Mutations in a minibinder designed against a Sphingobacterium acyl-ACP thioesterase

Target, the acyl-ACP thioesterase: MQTEIYSKTVTLNFTQCYSNGRLKYSELNNLLQLTASEHAEALGFGYREMAANKQSWVLSRMRMEIDRLPKFLDEVTVKTWVQDFLGNRSIRNFEVYRDDKKVIGVCSFWAVFSTALRRSENLAIKIDPAIVLPERSATRESFKRIEQETEYTETSQYVPKLSDLDIVNHVNNVKYTDWCFDLLPADLVLKKPFHTIDINYLKELKLAELVDIHSRVDDNAARFAIARGGKTIFLMQANF

Starting binder, 76 residues: GRANFTKKQKFYLEYLLHNKDDNENILDDLEEELKELEASGGGGAEEQMAAIRAQQAQVRAELAEVEFQIAELDAQ

Co-folded model of the target and the binder:
């Protein structure tokens, strides 16, 4: 098995796409994280091996650079690799191909979290340095640290529900993108494709924890914050 | 300045800034937990509060190390 670069080919189904047939941004994120999970499992630092060491991976940042969203029934290939390990952090990249042409590049930043101590710690599992590809980047630009907007124009409240939770009993982090884009006019999302999306995951969210979802839409960008009790848990900027 | 950083330096800066943000958020959460214990005043809270203060000290040490590494990077 090729260990450095993991490759998975899937056909996009109707449950993953918006009404215009394009892949939902939250489902893109879900596909990427599932592919990362498969690669981590194959390399020996997947969910079970991490849990045996009382550790877990926590996604902290993601940047998507999108040339073209694939559509319903497209066959797409997702490639992923680890670009770096920095003790208590990892940088993971993804490329999405359609017809052997790269259409999406993504970089993501992950933390090693101690489930026993409830804080970041160094990875317990020893990593073969041969699986790290430090010179291969999927994106033209690095992660963006998003500054919180001081003047949001729309605010909505949301209470997480059962269907928002994942296997670890926290809100599935792909859901935040749906909640944010639901504040936008549907035509903006469906007809003005976002060419970059930057995401900062700051704090976890649980069932029944009320949040405020804030948005501001300018000529070329939509900016979002999700806050629980005045504390920001999620930031996103989508450029179009 | 930072505008002249290589791509590797920019990624490393983001790593350090993210670690700084995480540690600051952890300190916030620990401080809130400590305030809740102080307000409740229940028996046995002293041991729990001492554990939280120990965690705060450890996180502050990690934050200081991250801030030192940021300064080191900026001095290059």
């Amino acid at each position: 098995m090729q260990t450095e670069i993991y490759s998975k080919t899937v056909t996009l189904n109707f449950t993953q796409c918006y009404s215009n047939g394009r892949l939902k941004y939250s489902e893109l994120n879900n596909l990427l994280q599932l592919t990362a999970s498969e690669h981590a499992e194959a390399l020996g630092f997947g969910y079970r091996e991490m849990a045996a060491n009382k550790q877990s991976w926590v996604l902290s940042r993601m940047r998507m650079e999108i040339d073209r969203l694939p559509k319903f029934l497209d066959e797409v290939t997702v490639k992923t690799w680890v670009q770096d390990f920095l003790g208590n952090r990892s940088i993971r990249n993804f490329e999405v191909y359609r017809d052997d042409k790269k259409v999406i590049g993504v970089c993501s930043f992950w933390a090693v979290f101690s489930t026993a101590l409830r804080r970041s710690e160094n990875l317990a599992i020893k990593i073969d340095p041969a699986i790290v590809l430090p010179e291969r980047s999927a994106t033209r630009e690095s992660f963006k640290r998003i500054e919180q907007e001081t003047e949001y124009t729309e605010t909505s409240q949301y209470v997480p529900k059962l269907s928002d939770l994942d296997i670890v009993n926290h809100v599935n982090n792909v859901k935040y993108t749906d909640w944010c884009f639901d504040l936008l006019p549907a035509d903006l999302v469906l007809k003005k494709p976002f060419h970059t999306i930057d995401i900062n995951y700051l704090k976890e969210l649980k069932l029944a924890e009320l949040v405020d979802i804030h948005s501001r839409v300018d000529d070329n960008a939509a900016r979002f914050a999700i806050a629980r009790g005045g504390k920001t848990i999620f930031l996103m900027q989508a450029n179009f | 300045g930072r505008a002249n950083f290589t791509k590797k330096q920019k990624f490393y800066l983001e790593y350090l800034l993210h670690n700084k943000d995480d540690n600051e958020n952890i300190l916030d959460d620990l401080e809130e937990e400590l305030k809740e214990l102080e307000a409740s005043g229940g028996g046995g809270a002293e041991e729990q509060m001492a554990a939280i203060r120990a965690q705060q000290a450890q996180v502050r040490a990690e934050l200081a190390e991250v801030e030192f590494q940021i300064a080191e990077l900026d001095a290059q």

All structures and effects on binding below were computed, and are estimates rather than measured results.

Step 1. K8F, Y15W and D22G were made in helix 1 of the starting binder, the first baseline, which had no reliable placement on the target and thus no assignable contacts. Together they were expected to lower affinity. The variant also lacked a reliable placement, leaving the decline unexplained. The baseline was kept.

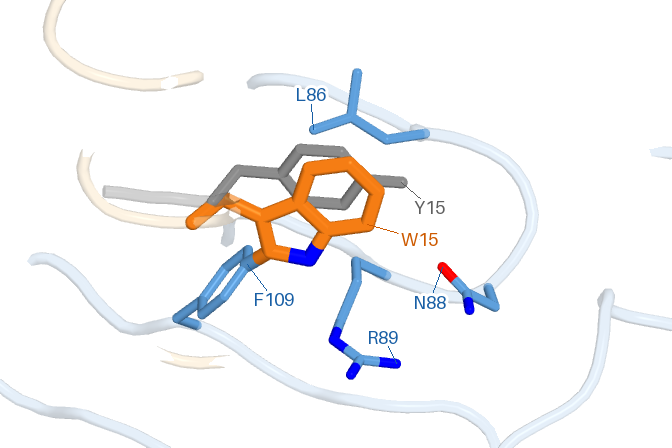
Binder Y15W near target L86, N88, R89 and F109, with the old side chain gray, the new one orange and target residues blue. These views use one predicted model apiece and draw its polar contacts as dashes; the text follows the consensus of the predictions, so the two can differ.

Step 2. Q55K replaced a glutamine in binder helix 2 that had no assignable contacts. With this mutation, the target was predicted to be held about equally tightly. The lysine lay near target R119, a like charge that presumably offered no attraction. Q55 was retained.

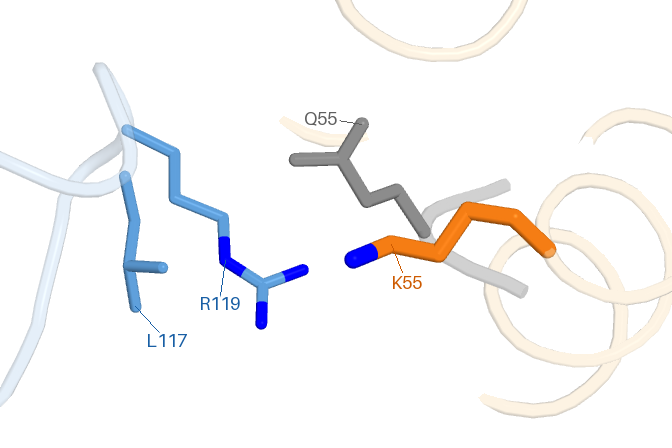
Binder Q55K with target L117 and R119.

Step 3. F11H altered binder helix 1, where the phenylalanine had no known partner. The variant's predicted binding was weaker than the baseline's. Histidine is smaller and more polar, but the binder's position remained too uncertain to support an explanation. F11 was retained.

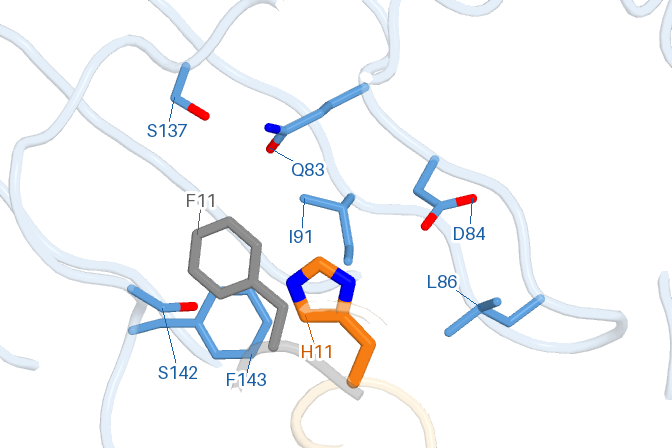
Binder F11H with target L86, I91, S142 and F143.

Step 4. D22I put a branched hydrophobic residue in place of a helix 1 aspartate whose contacts were likewise undefined. The mutation was expected to lower affinity and was dropped. No dependable binding mode emerged to show why.

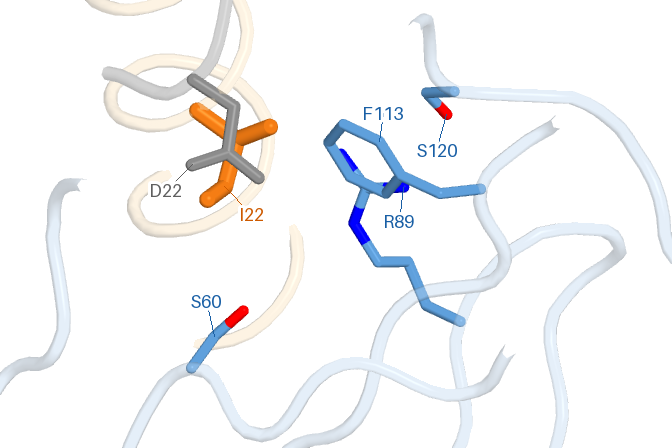
Binder D22I with target S60, R89, F113 and S120.

Step 5. E14K, Y15V and D22S changed helix 1 residues with no established contacts. With all three, the binder was predicted to hold the target more weakly. Its placement stayed uncertain, and the effects of the charge reversal, the lost ring and the shortened side chain could not be separated. None was kept.

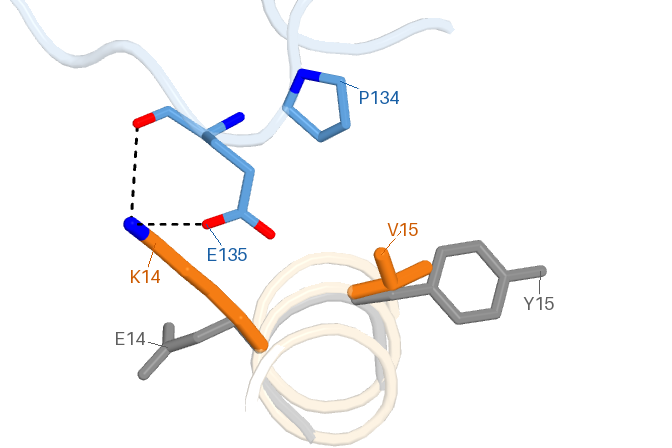
Binder E14K and Y15V near target P134 and E135, with the old binder laid onto the new pose.

Step 6. L30Y replaced a helix 1 leucine that had no assignable contacts. The variant's computed binding was stronger than the baseline's. The binder now took up a defined position, with Y30 hydrogen-bonding to the backbone of target L117 and resting against target R119. Tyrosine probably anchored the helix by combining a flat packing surface with a hydroxyl, both of which leucine lacks. This variant became the baseline.

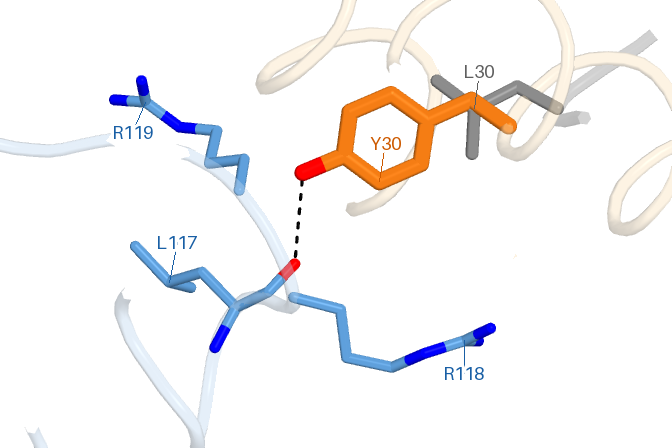
Binder L30Y with target L117, R118 and R119.

Step 7. D29W replaced a helix 1 aspartate that formed a salt bridge with target K203. The mutation was expected to leave affinity essentially intact. The tryptophan lay against target K203, R228, K231 and I233, and binder Y30 gained a hydrogen bond to the backbone of target R118. However, the salt bridge was lost, as was a hydrogen bond between binder N25 and target K203. Gains and losses apparently balanced, and D29 stayed.

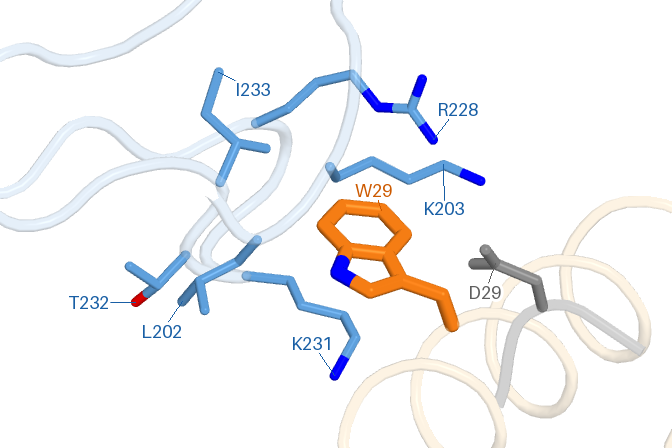
Binder D29W with target K203, R228, K231 and I233.

Step 8. D21W replaced a helix 1 aspartate that paired with target R61 and R145. With this mutation, the target was predicted to be held more tightly. The indole packed against both arginines and reached target N200 and L202. This broader coverage probably outweighed the lost salt bridges and the contacts given up by binder N25, I26 and Q55. W21 entered the baseline.

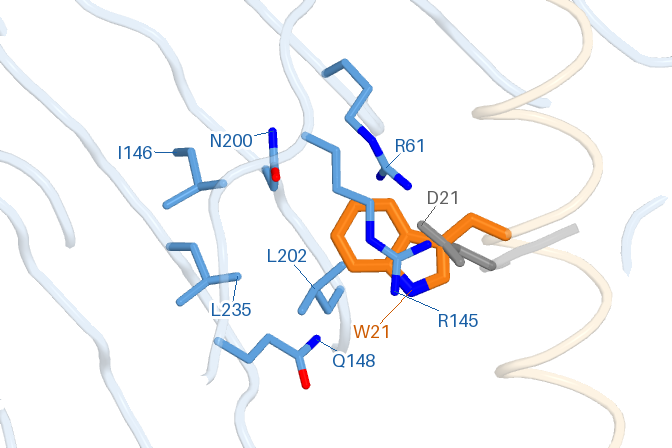
Binder D21W with target R61, R145, N200 and L202.

Step 9. W21H and Q55Y were combined. Binder W21 had covered target R61, R145, N200 and L202, whereas Q55 only grazed target L117 and R119. Predicted binding of the variant was far weaker than the baseline's, and the binder lost its defined position. Histidine may have supplied neither tryptophan's broad surface nor aspartate's negative charge, although Q55Y could also have been responsible. Both were dropped.

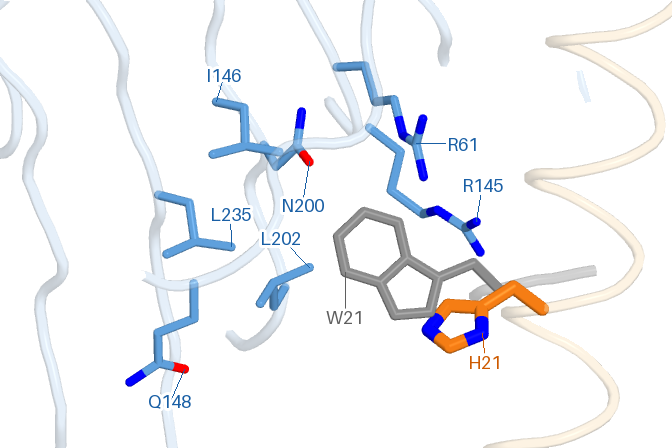
Binder W21H with target R61, R145, N200 and L202.

Step 10. F11Y, E14P and N23D were made in helix 1. Binder F11 had rested on target S137, R140, E141 and S142, E14 on target S142, and N23 had only brushed target R89 and S120. The set was expected to lower affinity sharply, and no reliable placement remained. Proline lacks the backbone NH that a helix needs and was a plausible cause, but it was not tested alone. The baseline stood.

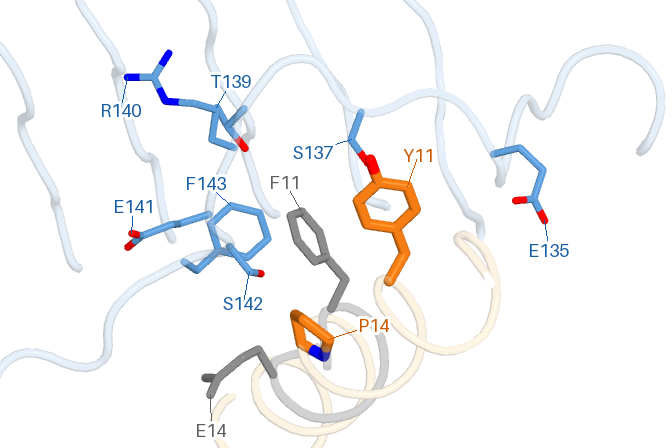
Binder F11Y and E14P with target S137, R140, E141 and S142.

Step 11. H18W and Q55E altered one residue in each helix. Binder H18 had hydrogen-bonded to target R61 and packed against target R61, F109, F143 and R145, while Q55 lay at the fringe of target L117 and R119. With both mutations, the target was predicted to be held far more weakly. The binder could no longer be placed reliably. Tryptophan may have been too bulky for so enclosed a position, though a contribution from Q55E was not excluded. Neither was kept.

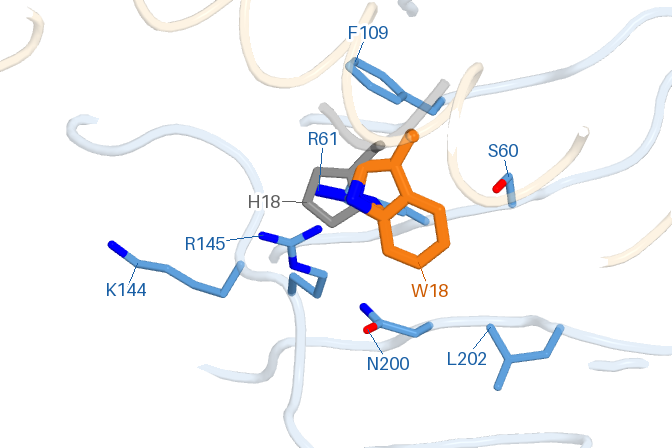
Binder H18W with target R61, F109, K144 and R145.

Step 12. I26F and Q58E were made in helices 1 and 2, respectively. Binder I26 had scarcely reached target S120, and Q58 had packed against target R119. The variant's modelled binding was stronger than the baseline's. F26 lay against target F113, R119 and S120, whereas E58 made only slight contact with R119. Binder H18 gained contacts with target K144 and R145, and D22 lost a hydrogen bond to target S60. The ring may have filled space that isoleucine left empty, but the two mutations were not separated. Both joined the baseline.

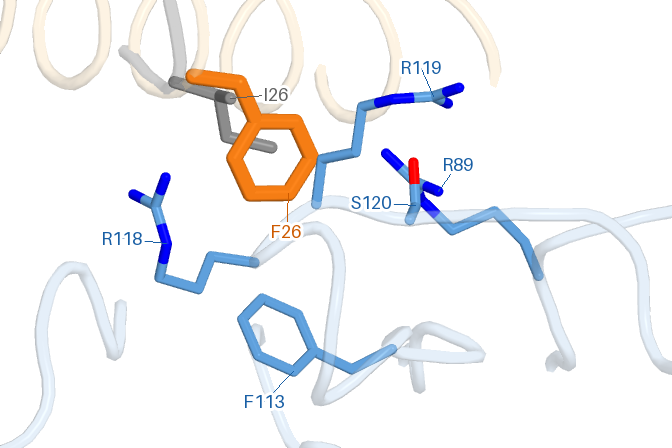
Binder I26F with target F113, R119 and S120.

Step 13. W21D restored the original aspartate in place of the tryptophan covering target R61, R145, N200 and L202. The reversion was expected to lower affinity. D21 regained its salt bridges with both arginines, and binder D28 paired with target K203 and K231. Packing on target N200 and L202 disappeared, however, and binder K7 and F11 lost contacts along target T139 to E141. As in step 8, coverage seemed to matter more than charge pairing in this setting. W21 was retained.

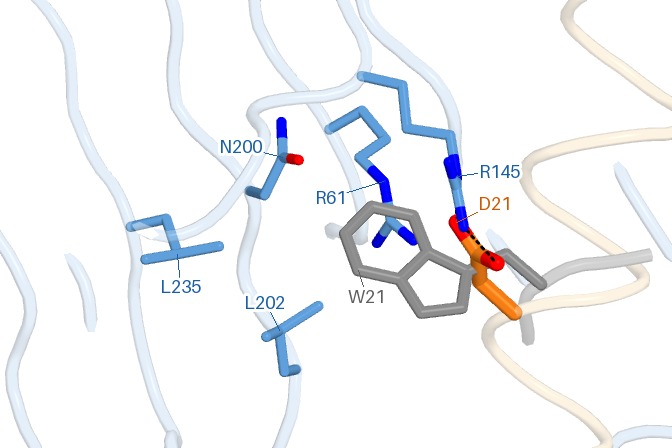
Binder W21D with target R61, R145, N200 and L202.

Step 14. Y15F removed the hydroxyl from a helix 1 tyrosine lying against target L86, R89, I91 and F109. With this mutation, the target was predicted to be held about equally tightly. Phenylalanine touched the same residues, suggesting that the ring did most of the work on this largely hydrophobic patch. Y15 stayed.

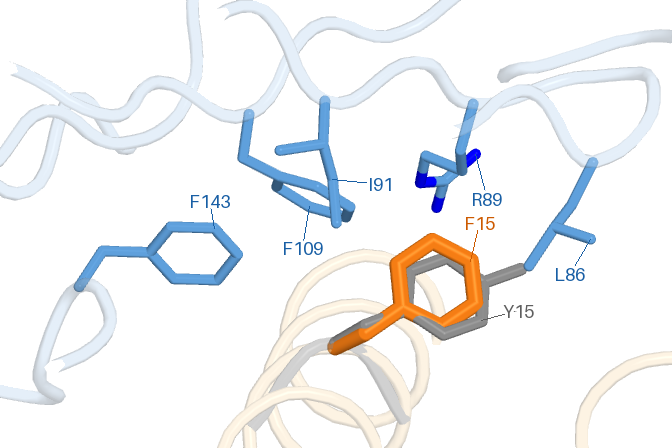
Binder Y15F with target L86, R89, I91 and F109.

Step 15. H18D, W21D and D22A were combined in helix 1. Binder H18 had sat among target R61, F109 and F143 to R145, W21 had covered target R61, R145, N200 and L202, and D22 had paired with target R61 and R89. The variant's predicted binding was stronger than the baseline's. D18 took over the salt bridges with R61 and R89, hydrogen-bonded to target S60 and still packed on F109. D21 paired with R145, A22 hardly touched R89, and binder E14 gained a salt bridge with R61. Because W21D alone had been unfavorable, the gain presumably depended on one or both accompanying mutations, perhaps through a better alignment of carboxylates with the arginines. All three were carried forward.

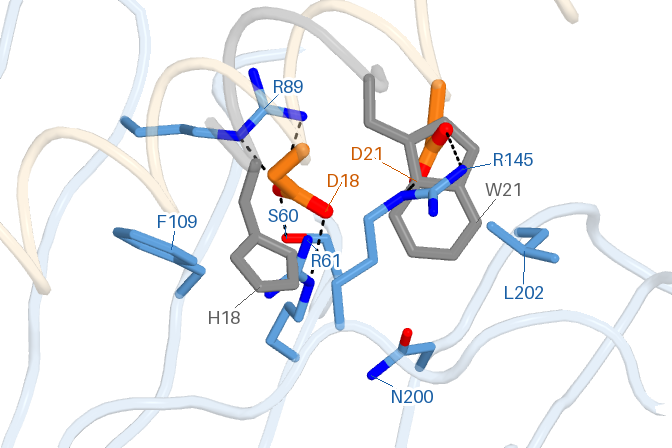
Binder H18D and W21D with target S60, R61, R89, F109 and R145.

Step 16. D21Y, N25E and F26Y were made in helix 1. Binder D21 had paired with target R145, N25 had hydrogen-bonded to the backbone of target L202 and leaned on K203, and F26 had packed on target F113, R119 and S120. The set was expected to lower affinity. Y21 found no stable partner, E25 paired with target K231, and Y26 kept the packing while adding hydrogen bonds to S120. Binder E14 and Y15 lost hydrogen bonds to the target backbone. The new interactions apparently failed to offset those lost, though no single mutation could be blamed. The baseline was kept.

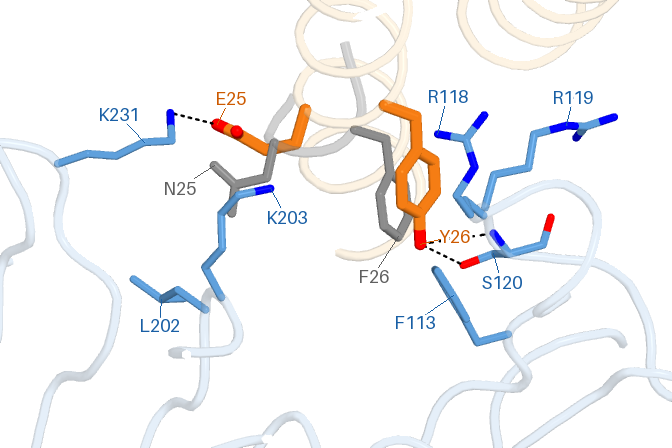
Binder F26Y and N25E with target F113, R119, S120, L202, K203 and K231.

The best design came from step 15 and differed from the start by H18D, D22A, I26F, L30Y and Q58E. It was predicted to bind far more strongly, with a confidently modelled interface.

Final binder: GRANFTKKQKFYLEYLLDNKDANENFLDDYEEELKELEASGGGGAEEQMAAIRAQQAEVRAELAEVEFQIAELDAQ

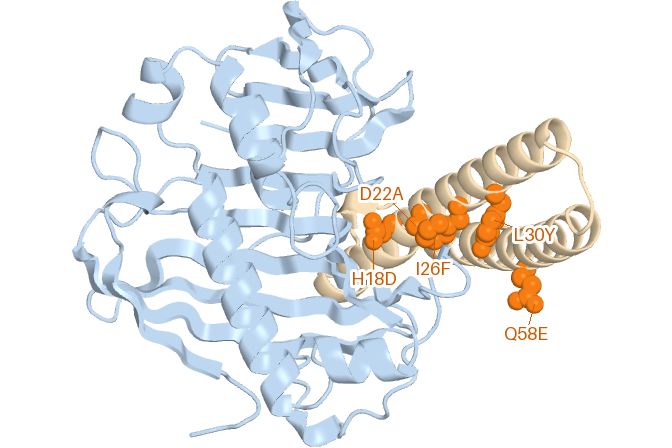
The final complex, with the target pale blue, the binder pale orange and side chains that differ from the start as orange spheres.

Overall, the predictions favored a binder whose helix 1 placed aromatic rings and carboxylates along an arginine-rich target surface. Tyrosine at binder position 30 gave the clearest individual benefit that lasted, engaging target L117 and R119. Binder F26 covered target F113, R119 and S120, F11 met target I91, S142 and F143, and either tyrosine or phenylalanine at position 15 suited target L86, R89 and F109.

The favored design also set acidic binder residues against basic target residues: E14 and D18 at R61, D18 at R89, D21 at R145, D29 at K203, E33 at R118, and E58 and E62 of helix 2 at R119. Binder Q55 added contacts with target L117 and R119, and N25 a hydrogen bond to the backbone of target L202. Position 21 depended on context, with tryptophan preferred alongside H18 and D22, but aspartate serving in the best design alongside D18 and A22.

The predictions argued against histidine at binder position 11 and isoleucine at 22, although both were tried before the binder had a defined position. Proline at 14, tryptophan at 18, and histidine or tyrosine at 21 also appeared best avoided, on evidence from combined mutations only. Added bulk at 29 and a positive charge at 55 brought no predicted gain.